# Designing a nanobody against a GNAT family acetyltransferase

The target is a GNAT family acetyltransferase from Lachnospiraceae, or possibly one domain of it. The binder is a 118-residue nanobody.

Target sequence: MIDRHSLLALNFYKKSPFTGSDGNMRYRVEKIEFPIPDTEDEKEVKLQATIWPGPFAFAKTDEEKMTRQTADFSEEGLCALVDWLNEKQPEF

Starting nanobody: QVQLVESGGGLVQPGGSLRLSCVASGFTDRPKYMNWFRQAPGKEREFVAGVFWDDGDTYYADSVKGRFTVSRDDAKNTVYLQMNSLKPEDTGVYYCKRVSEDYDDELWGQGTQVTVSS

The two are predicted to dock like this:
Amino acid sequence: MIDRHSLLALNFYKKSPFTGSDGNMRYRVEKIEFPIPDTEDEKEVKLQATIWPGPFAFAKTDEEKMTRQTADFSEEGLCALVDWLNEKQPEF
Amino acid sequence: QVQLVESGGGLVQPGGSLRLSCVASGFTDRPKYMNWFRQAPGKEREFVAGVFWDDGDTYYADSVKGRFTVSRDDAKNTVYLQMNSLKPEDTGVYYCKRVSEDYDDELWGQGTQVTVSS
Repeated sequence: MIDRHSLLALNFYKKSPFTGSDGNMRYRVEKIEFPIPDTEDEKEVKLQATIWPGPFAFAKTDEEKMTRQTADFSEEGLCALVDWLNEKQPEF
Repeated sequence: QVQLVESGGGLVQPGGSLRLSCVASGFTDRPKYMNWFRQAPGKEREFVAGVFWDDGDTYYADSVKGRFTVSRDDAKNTVYLQMNSLKPEDTGVYYCKRVSEDYDDELWGQGTQVTVSS
């Protein structure tokens, strides 16, 4: 079971993805950015969780094994991703 | 063969200090960051503190800010955790975690026990 305190504070994700695991489920939580339509430089920022079966690192695992979920870039969004990770973990 | 070895734990009274070490060996790349986690019996592992390897920037869980300091020695592939003003709530097994491009999870050492008790 993944606890919110097993993930880092929101500010970490401004600088780096975070990777972890629970049993055979590996996960990566990271910032993602989308261009805002009809602007040149404005971007929307979200969090994305990616999960895949072990034992290999993100860079060593085929994309087709990965499942993703997005959430707002906020404390509430991180908590929602934790809930999603725990919901998915039994499938691994 | 890759390995992480934590050491430096022990029994201390509240208000005491300990310094933990984590030595990484066998890795073929440089880390992106290294973290300390801890786990009390019956609880999940929780983040404690960490350091980004390139610029030395450090970050902490709210529960330890101002009391714990993380540092690194790149030449020795070692990260340290200086723990001051220890509280009973800091009791647990302390683990380090190393993340890089090729090694992004799943290796935990046996940890080092920290017990804060009067």

The site takes in the target's N-terminal stretch, the helical residues F12 and K15, a strand carrying F18 and T19, and the basic side chains of R26 and K60. The nanobody meets it with its framework and all three binding loops, CDR1 to CDR3. Numbering runs sequentially along each chain and follows no antibody scheme.

Every structure and binding effect here is computed, not measured. Each variant is compared with its parent, the best design up to that point.

1. Does predicted binding rise after N35G? No, it falls sharply. In the parent, N35 of CDR1 only grazes target L8 and F18, yet with glycine there the nanobody has no reliable placement on the target. Removing the side chain may leave a hollow beside those hydrophobic residues, or loosen the nanobody's backbone.

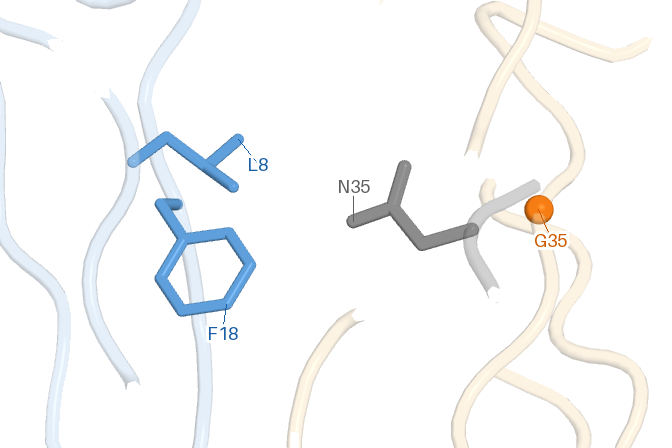
N35G is shown with the old side chain in gray, the new residue in orange, and target L8 and F18 in blue. Dashes in these pictures mark polar contacts in a single prediction; some don't hold up in repeat predictions, and the text doesn't count them.

2. Should Y59R be avoided? Yes, modelled binding drops steeply. Y59 in CDR2 rests against target L8 and F12, while the arginine variant yields no trustworthy complex. A flexible, charged side chain is probably a poor substitute for a flat ring on this nonpolar patch.

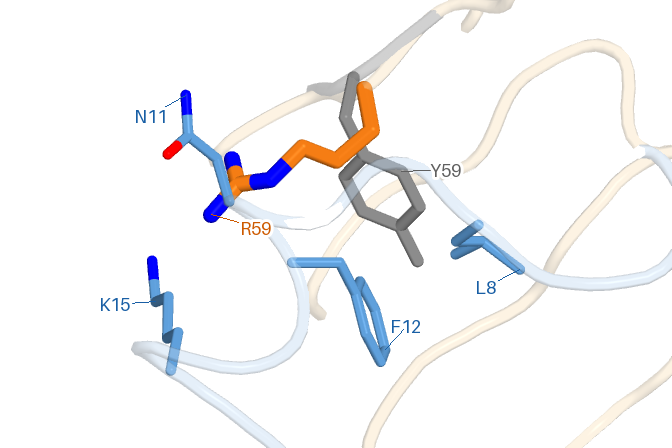
Y59R is laid onto the parent's pose, beside target L8, N11, F12 and K15.

3. Is predicted binding lower or higher after F52Y/D57N? Much lower. In the parent's CDR2, F52 nestles among target F12, K15 and S16, and D57 forms a salt bridge with that same lysine. The variant's position is uncertain. An awkwardly placed hydroxyl or the lost negative charge could be responsible, but the two changes cannot be separated here.

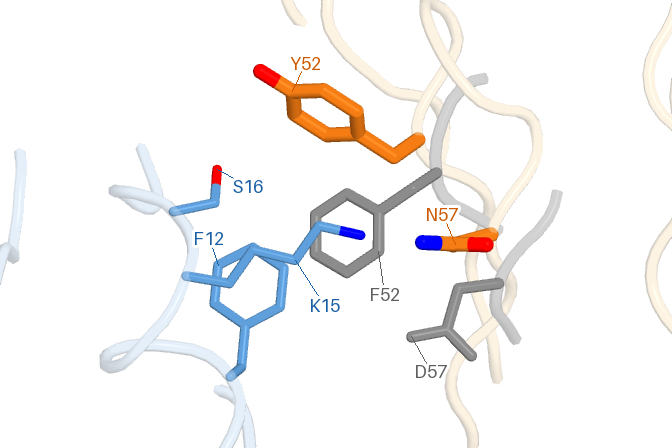
F52Y/D57N is shown with target F12, K15 and S16.

4. Does computed binding rise after F52G? No, it falls a long way. Glycine removes the ring that lies against target F12, K15 and S16, and no convincing binding mode remains. This time the mutation stands alone, suggesting that the ring's packing matters, although added flexibility could also contribute.

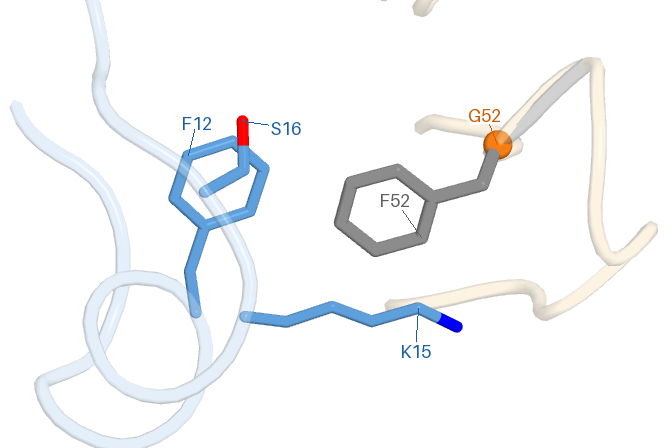
F52G is overlaid on the parent's pose, with target F12, K15 and S16.

5. Should D55E be avoided? Yes, predicted binding drops. D55 in CDR2 makes a salt bridge with target K15, whereas glutamate finds no lasting partner. Framework E44 also loses its contact with target M1. Since the charge is unchanged, the bridge seems to depend on aspartate's shorter reach.

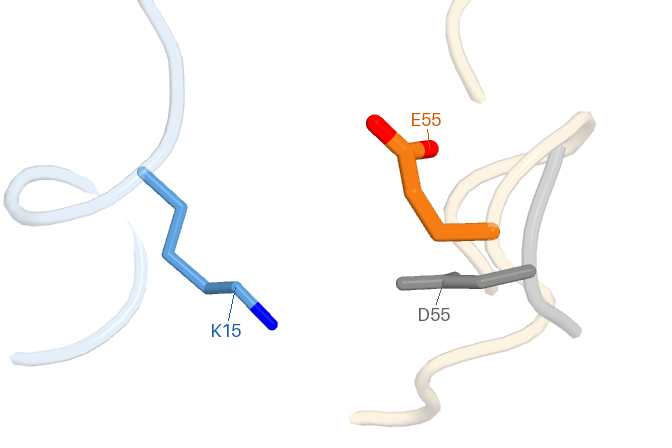
D55E is shown next to target K15.

6. Is modelled binding lower or higher after Y33L? Lower. Y33 in CDR1 leans on target F12 and F18 and hydrogen bonds to the backbone of target T19. With leucine, the complex cannot be placed with confidence. A branched aliphatic side chain may cover the two phenylalanines less well than an aromatic ring does.

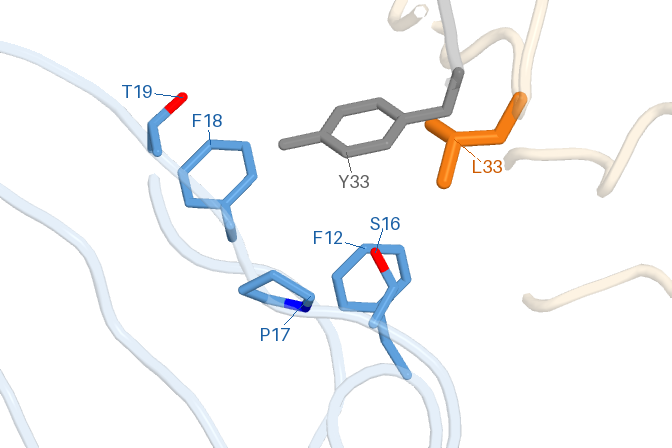
Y33L is shown among target F12, S16, P17, F18 and T19.

7. Does predicted binding rise after E106D? No, it falls. Both acids at this CDR3 position touch and hydrogen bond to target S21, but only glutamate also lies against target R26. Nanobody D105 picks up a salt bridge to that arginine, while nanobody K97 loses its hydrogen bond to the target T19 backbone. The shorter side chain appears to rearrange the loop at a net cost.

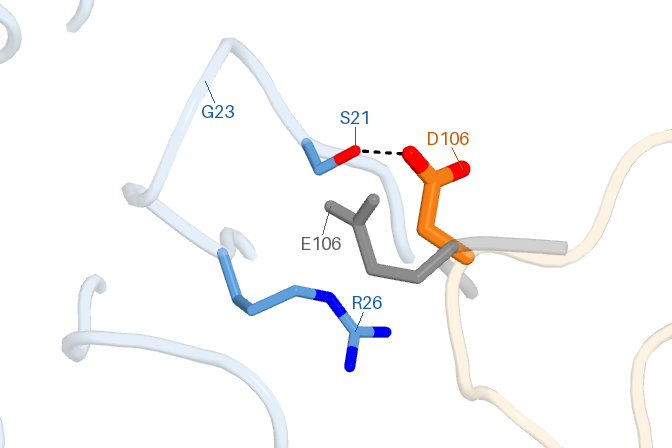
E106D is shown with target S21, G23 and R26.

8. Should K97M be avoided? Not necessarily; it is predicted to be about neutral. This CDR3 position trades lysine's hydrogen bond to the target T19 backbone for methionine's packing against target F18. Meanwhile, nanobody D104 shifts its salt bridge from target R26 to R28 and stops packing against target T19 and A57. Gains and losses plausibly cancel, and the parent keeps K97.

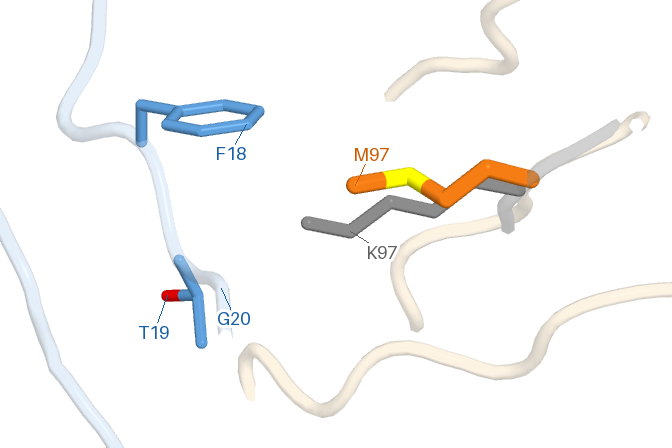
K97M is shown beside target F18, T19 and G20.

9. Is computed binding lower or higher after E101V/D102Y? Lower. In the parent's CDR3, E101 skims target A57 and A59, and D102 forms a salt bridge with target K60. Neither replacement holds a steady contact, and nanobody D104 loses its packing against target T19 and A57. The missing charge pair is a reasonable suspect, though neither mutation is tested alone.

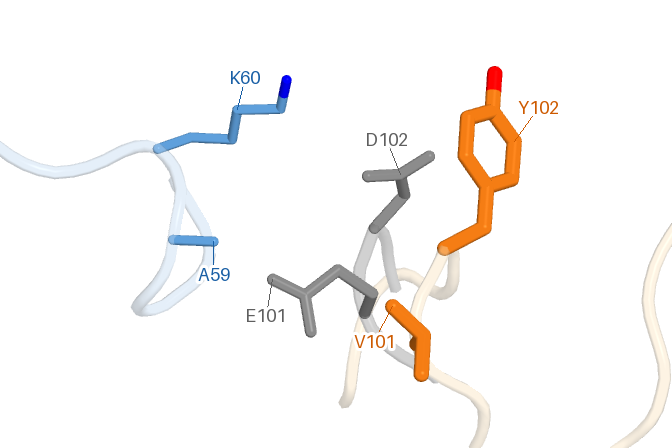
E101V/D102Y is shown with target A59 and K60.

10. Does predicted binding rise after N35L? Yes, it rises. Where asparagine only brushes the target, leucine packs against its F18. Nanobody D57 and Y59 also gain packing against target K15, and nanobody Y103 against target K60. In exchange, Y59 lets go of target L8, and nanobody D104 loses its packing on target T19 and its bridge to target R26. A better hydrophobic fit likely drives the gain, and N35L is carried forward.

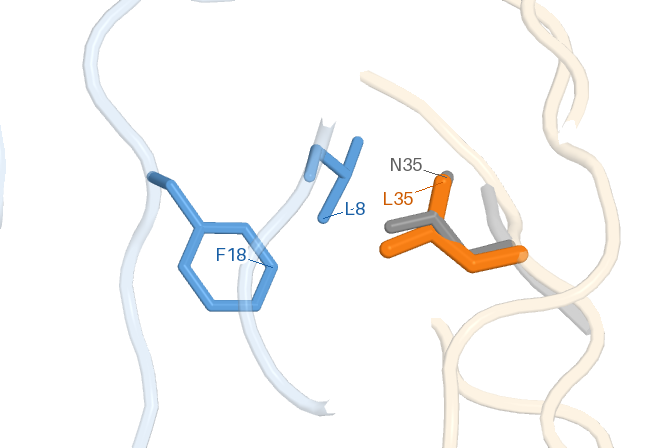
N35L is shown with target L8 and F18.

11. Should D55Y be avoided? Yes, expected binding falls far below that of the new parent. Tyrosine cannot make aspartate's salt bridge to target K15, and the variant has no dependable pose. Together with D55E, this suggests that position 55 needs both a negative charge and a short side chain.

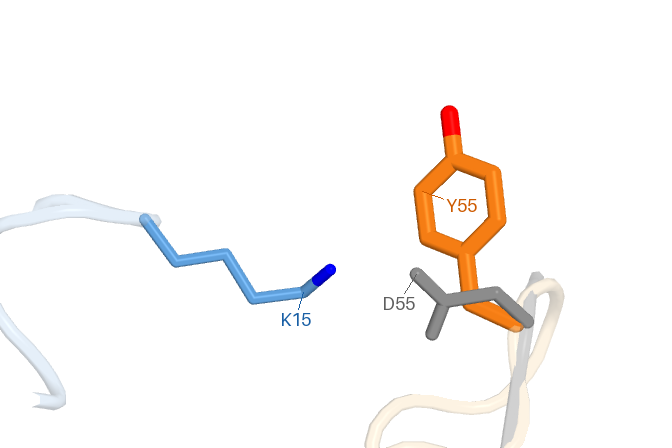
D55Y is laid onto the parent's pose, near target K15.

12. Is predicted binding lower or higher after L35Y? Far lower. Leucine's packing against target F18 gives way to an uncertain complex, perhaps because tyrosine is too bulky or its hydroxyl is hard to bury. With glycine and asparagine also trailing leucine, the space seems suited to a medium-sized nonpolar group.

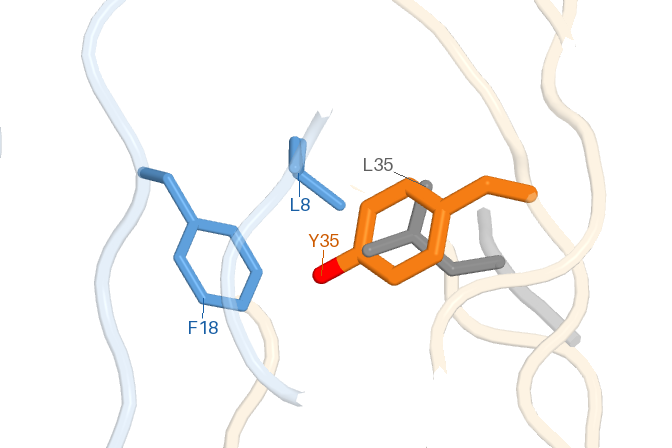
L35Y is shown beside target L8 and F18.

13. Does modelled binding rise after D105T? Yes, it rises. In the starting design, D105 of CDR3 contacts target G20 and S21, but in the current parent it merely grazes target A57. Threonine does the same, so the contacts do not explain the improvement. D105T joins N35L in the parent.

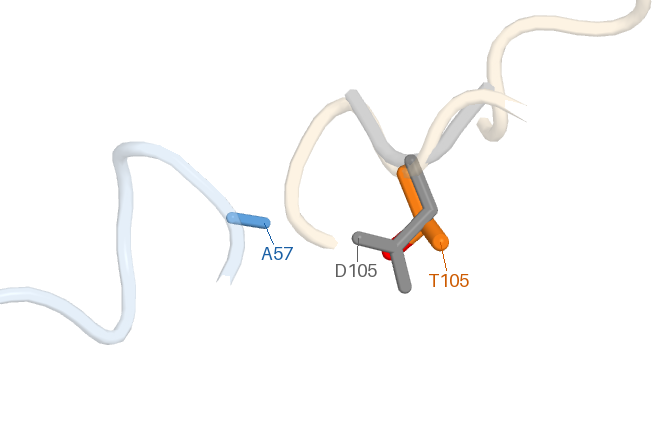
D105T is shown with target A57.

14. Should D57E/Y59Q be avoided? Yes, predicted binding drops heavily. In CDR2, E57 preserves the packing and salt bridge with target K15, while Q59 still touches target F12 but no longer the lysine. Nanobody D54 gains a bridge to target K15, and nanobody Y33 moves its hydrogen bond from the backbone of target T19 to that of P17. Losing the ring at 59 would fit the Y59R result, but the longer acid at 57 may share the blame.

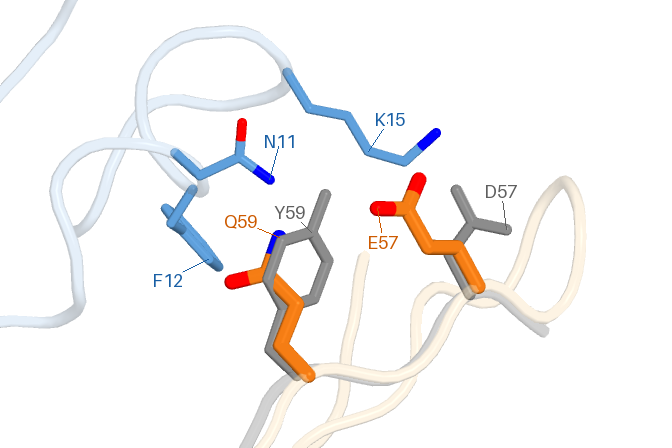
D57E/Y59Q is shown with target N11, F12 and K15.

15. Is computed binding lower or higher after K97Y/Y103F? Higher. In CDR3, Y97 keeps lysine's hydrogen bond to the target T19 backbone and adds packing against target F18, while residue 103 moves from target K60 to P17. Nanobody Y33 switches its hydrogen bond from the target backbone at T19 to P17, and nanobody E44 and Y59 pick up target I2 and N11, respectively. Nanobody F37 loses target S6, and D104 its bridge to target R28. Tyrosine at 97 may combine what lysine and methionine each offer, but the credit belongs to the pair, and both mutations are kept.

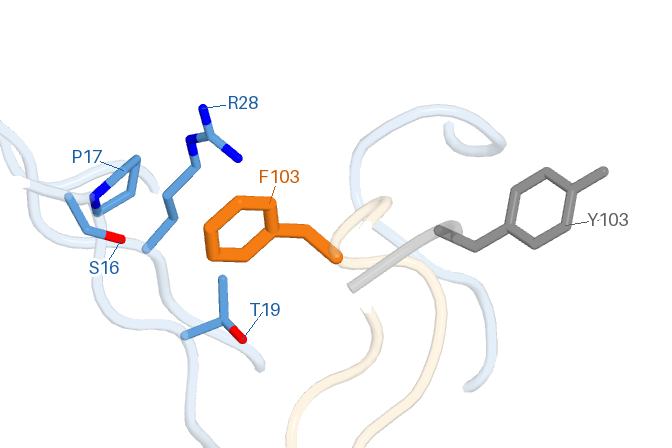
Y103F is shown with the old binder laid onto the new pose, near target S16, P17, T19 and R28.

16. Does predicted binding rise after F52A? No, it plunges. Alanine holds none of the ring's contacts with target F12, K15 and S16, and nanobody D57 also stops packing against the lysine. Other contacts shuffle, with nanobody Y33 losing its hydrogen bond to target P17 and settling against target S16. Because alanine fares poorly without glycine's flexibility, the missing ring is the likelier explanation for both.

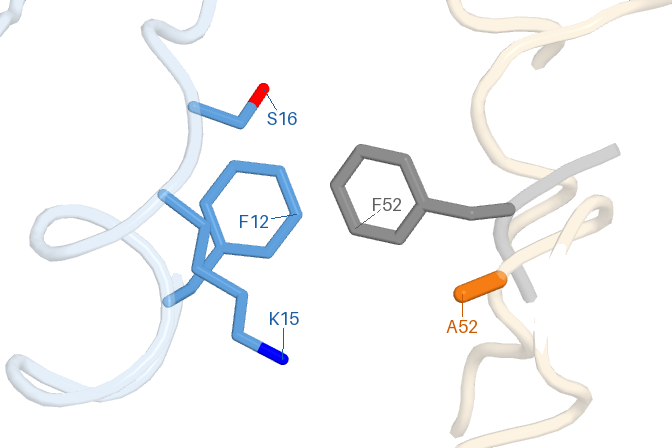
F52A is shown among target F12, K15 and S16.

17. Should Y33F be avoided? Not necessarily; modelled binding is essentially unchanged. Phenylalanine gives up the hydrogen bond to the target P17 backbone, stays on target F12 and adds target F18, while nanobody E44 loses target I2. Set beside Y33L, this suggests that the ring matters more than its hydroxyl. The parent retains Y33.

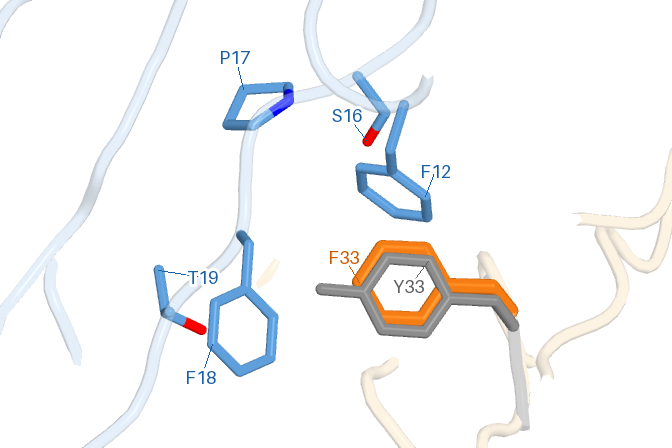
Y33F is shown with target F12, S16, P17, F18 and T19.

The best design overall is variant 15, which carries N35L/K97Y/Y103F/D105T. It is predicted to bind far better than the starting nanobody, and its interface is modelled with confidence.

Final nanobody: QVQLVESGGGLVQPGGSLRLSCVASGFTDRPKYMLWFRQAPGKEREFVAGVFWDDGDTYYADSVKGRFTVSRDDAKNTVYLQMNSLKPEDTGVYYCYRVSEDFDTELWGQGTQVTVSS

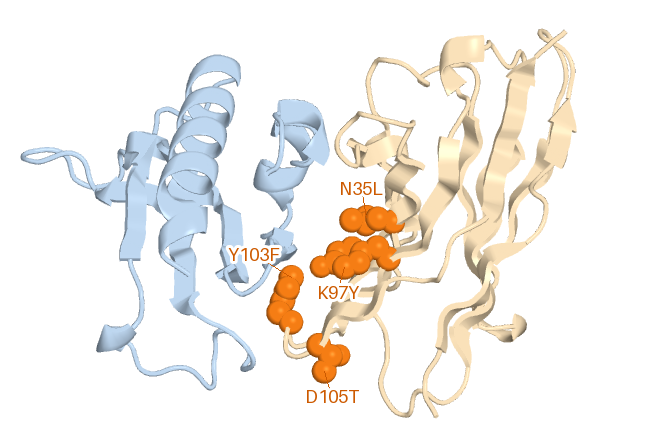
The final complex has the target in pale blue and the nanobody in pale orange, with side chains that differ from the start as orange spheres.

So what does this target want from a binder? The predictions favor well-fitted nonpolar cover for its L8, F12 and F18. On the nanobody, that means an aromatic ring at 33, leucine at 35, phenylalanine at 52 and tyrosine at 59. Around target K15 they favor short acids, most clearly D55, since D57 is only ever changed alongside another residue.

In CDR3, the predictions favor Y97 together with F103, threonine at 105, and glutamate over aspartate at 106. In the final model, nanobody D104 and E106 pair with target K60 and R26, respectively. Framework F37 lies against target L8 and F18, and framework residues 44 to 47 hold the target's N-terminal stretch, though no variant tests these positions.

The changes to avoid, by the same predictions, are removing the rings at nanobody positions 33, 52 and 59, putting glycine or tyrosine at 35, lengthening or replacing the acid at 55, and trading both acids at 101 and 102 for more hydrophobic residues.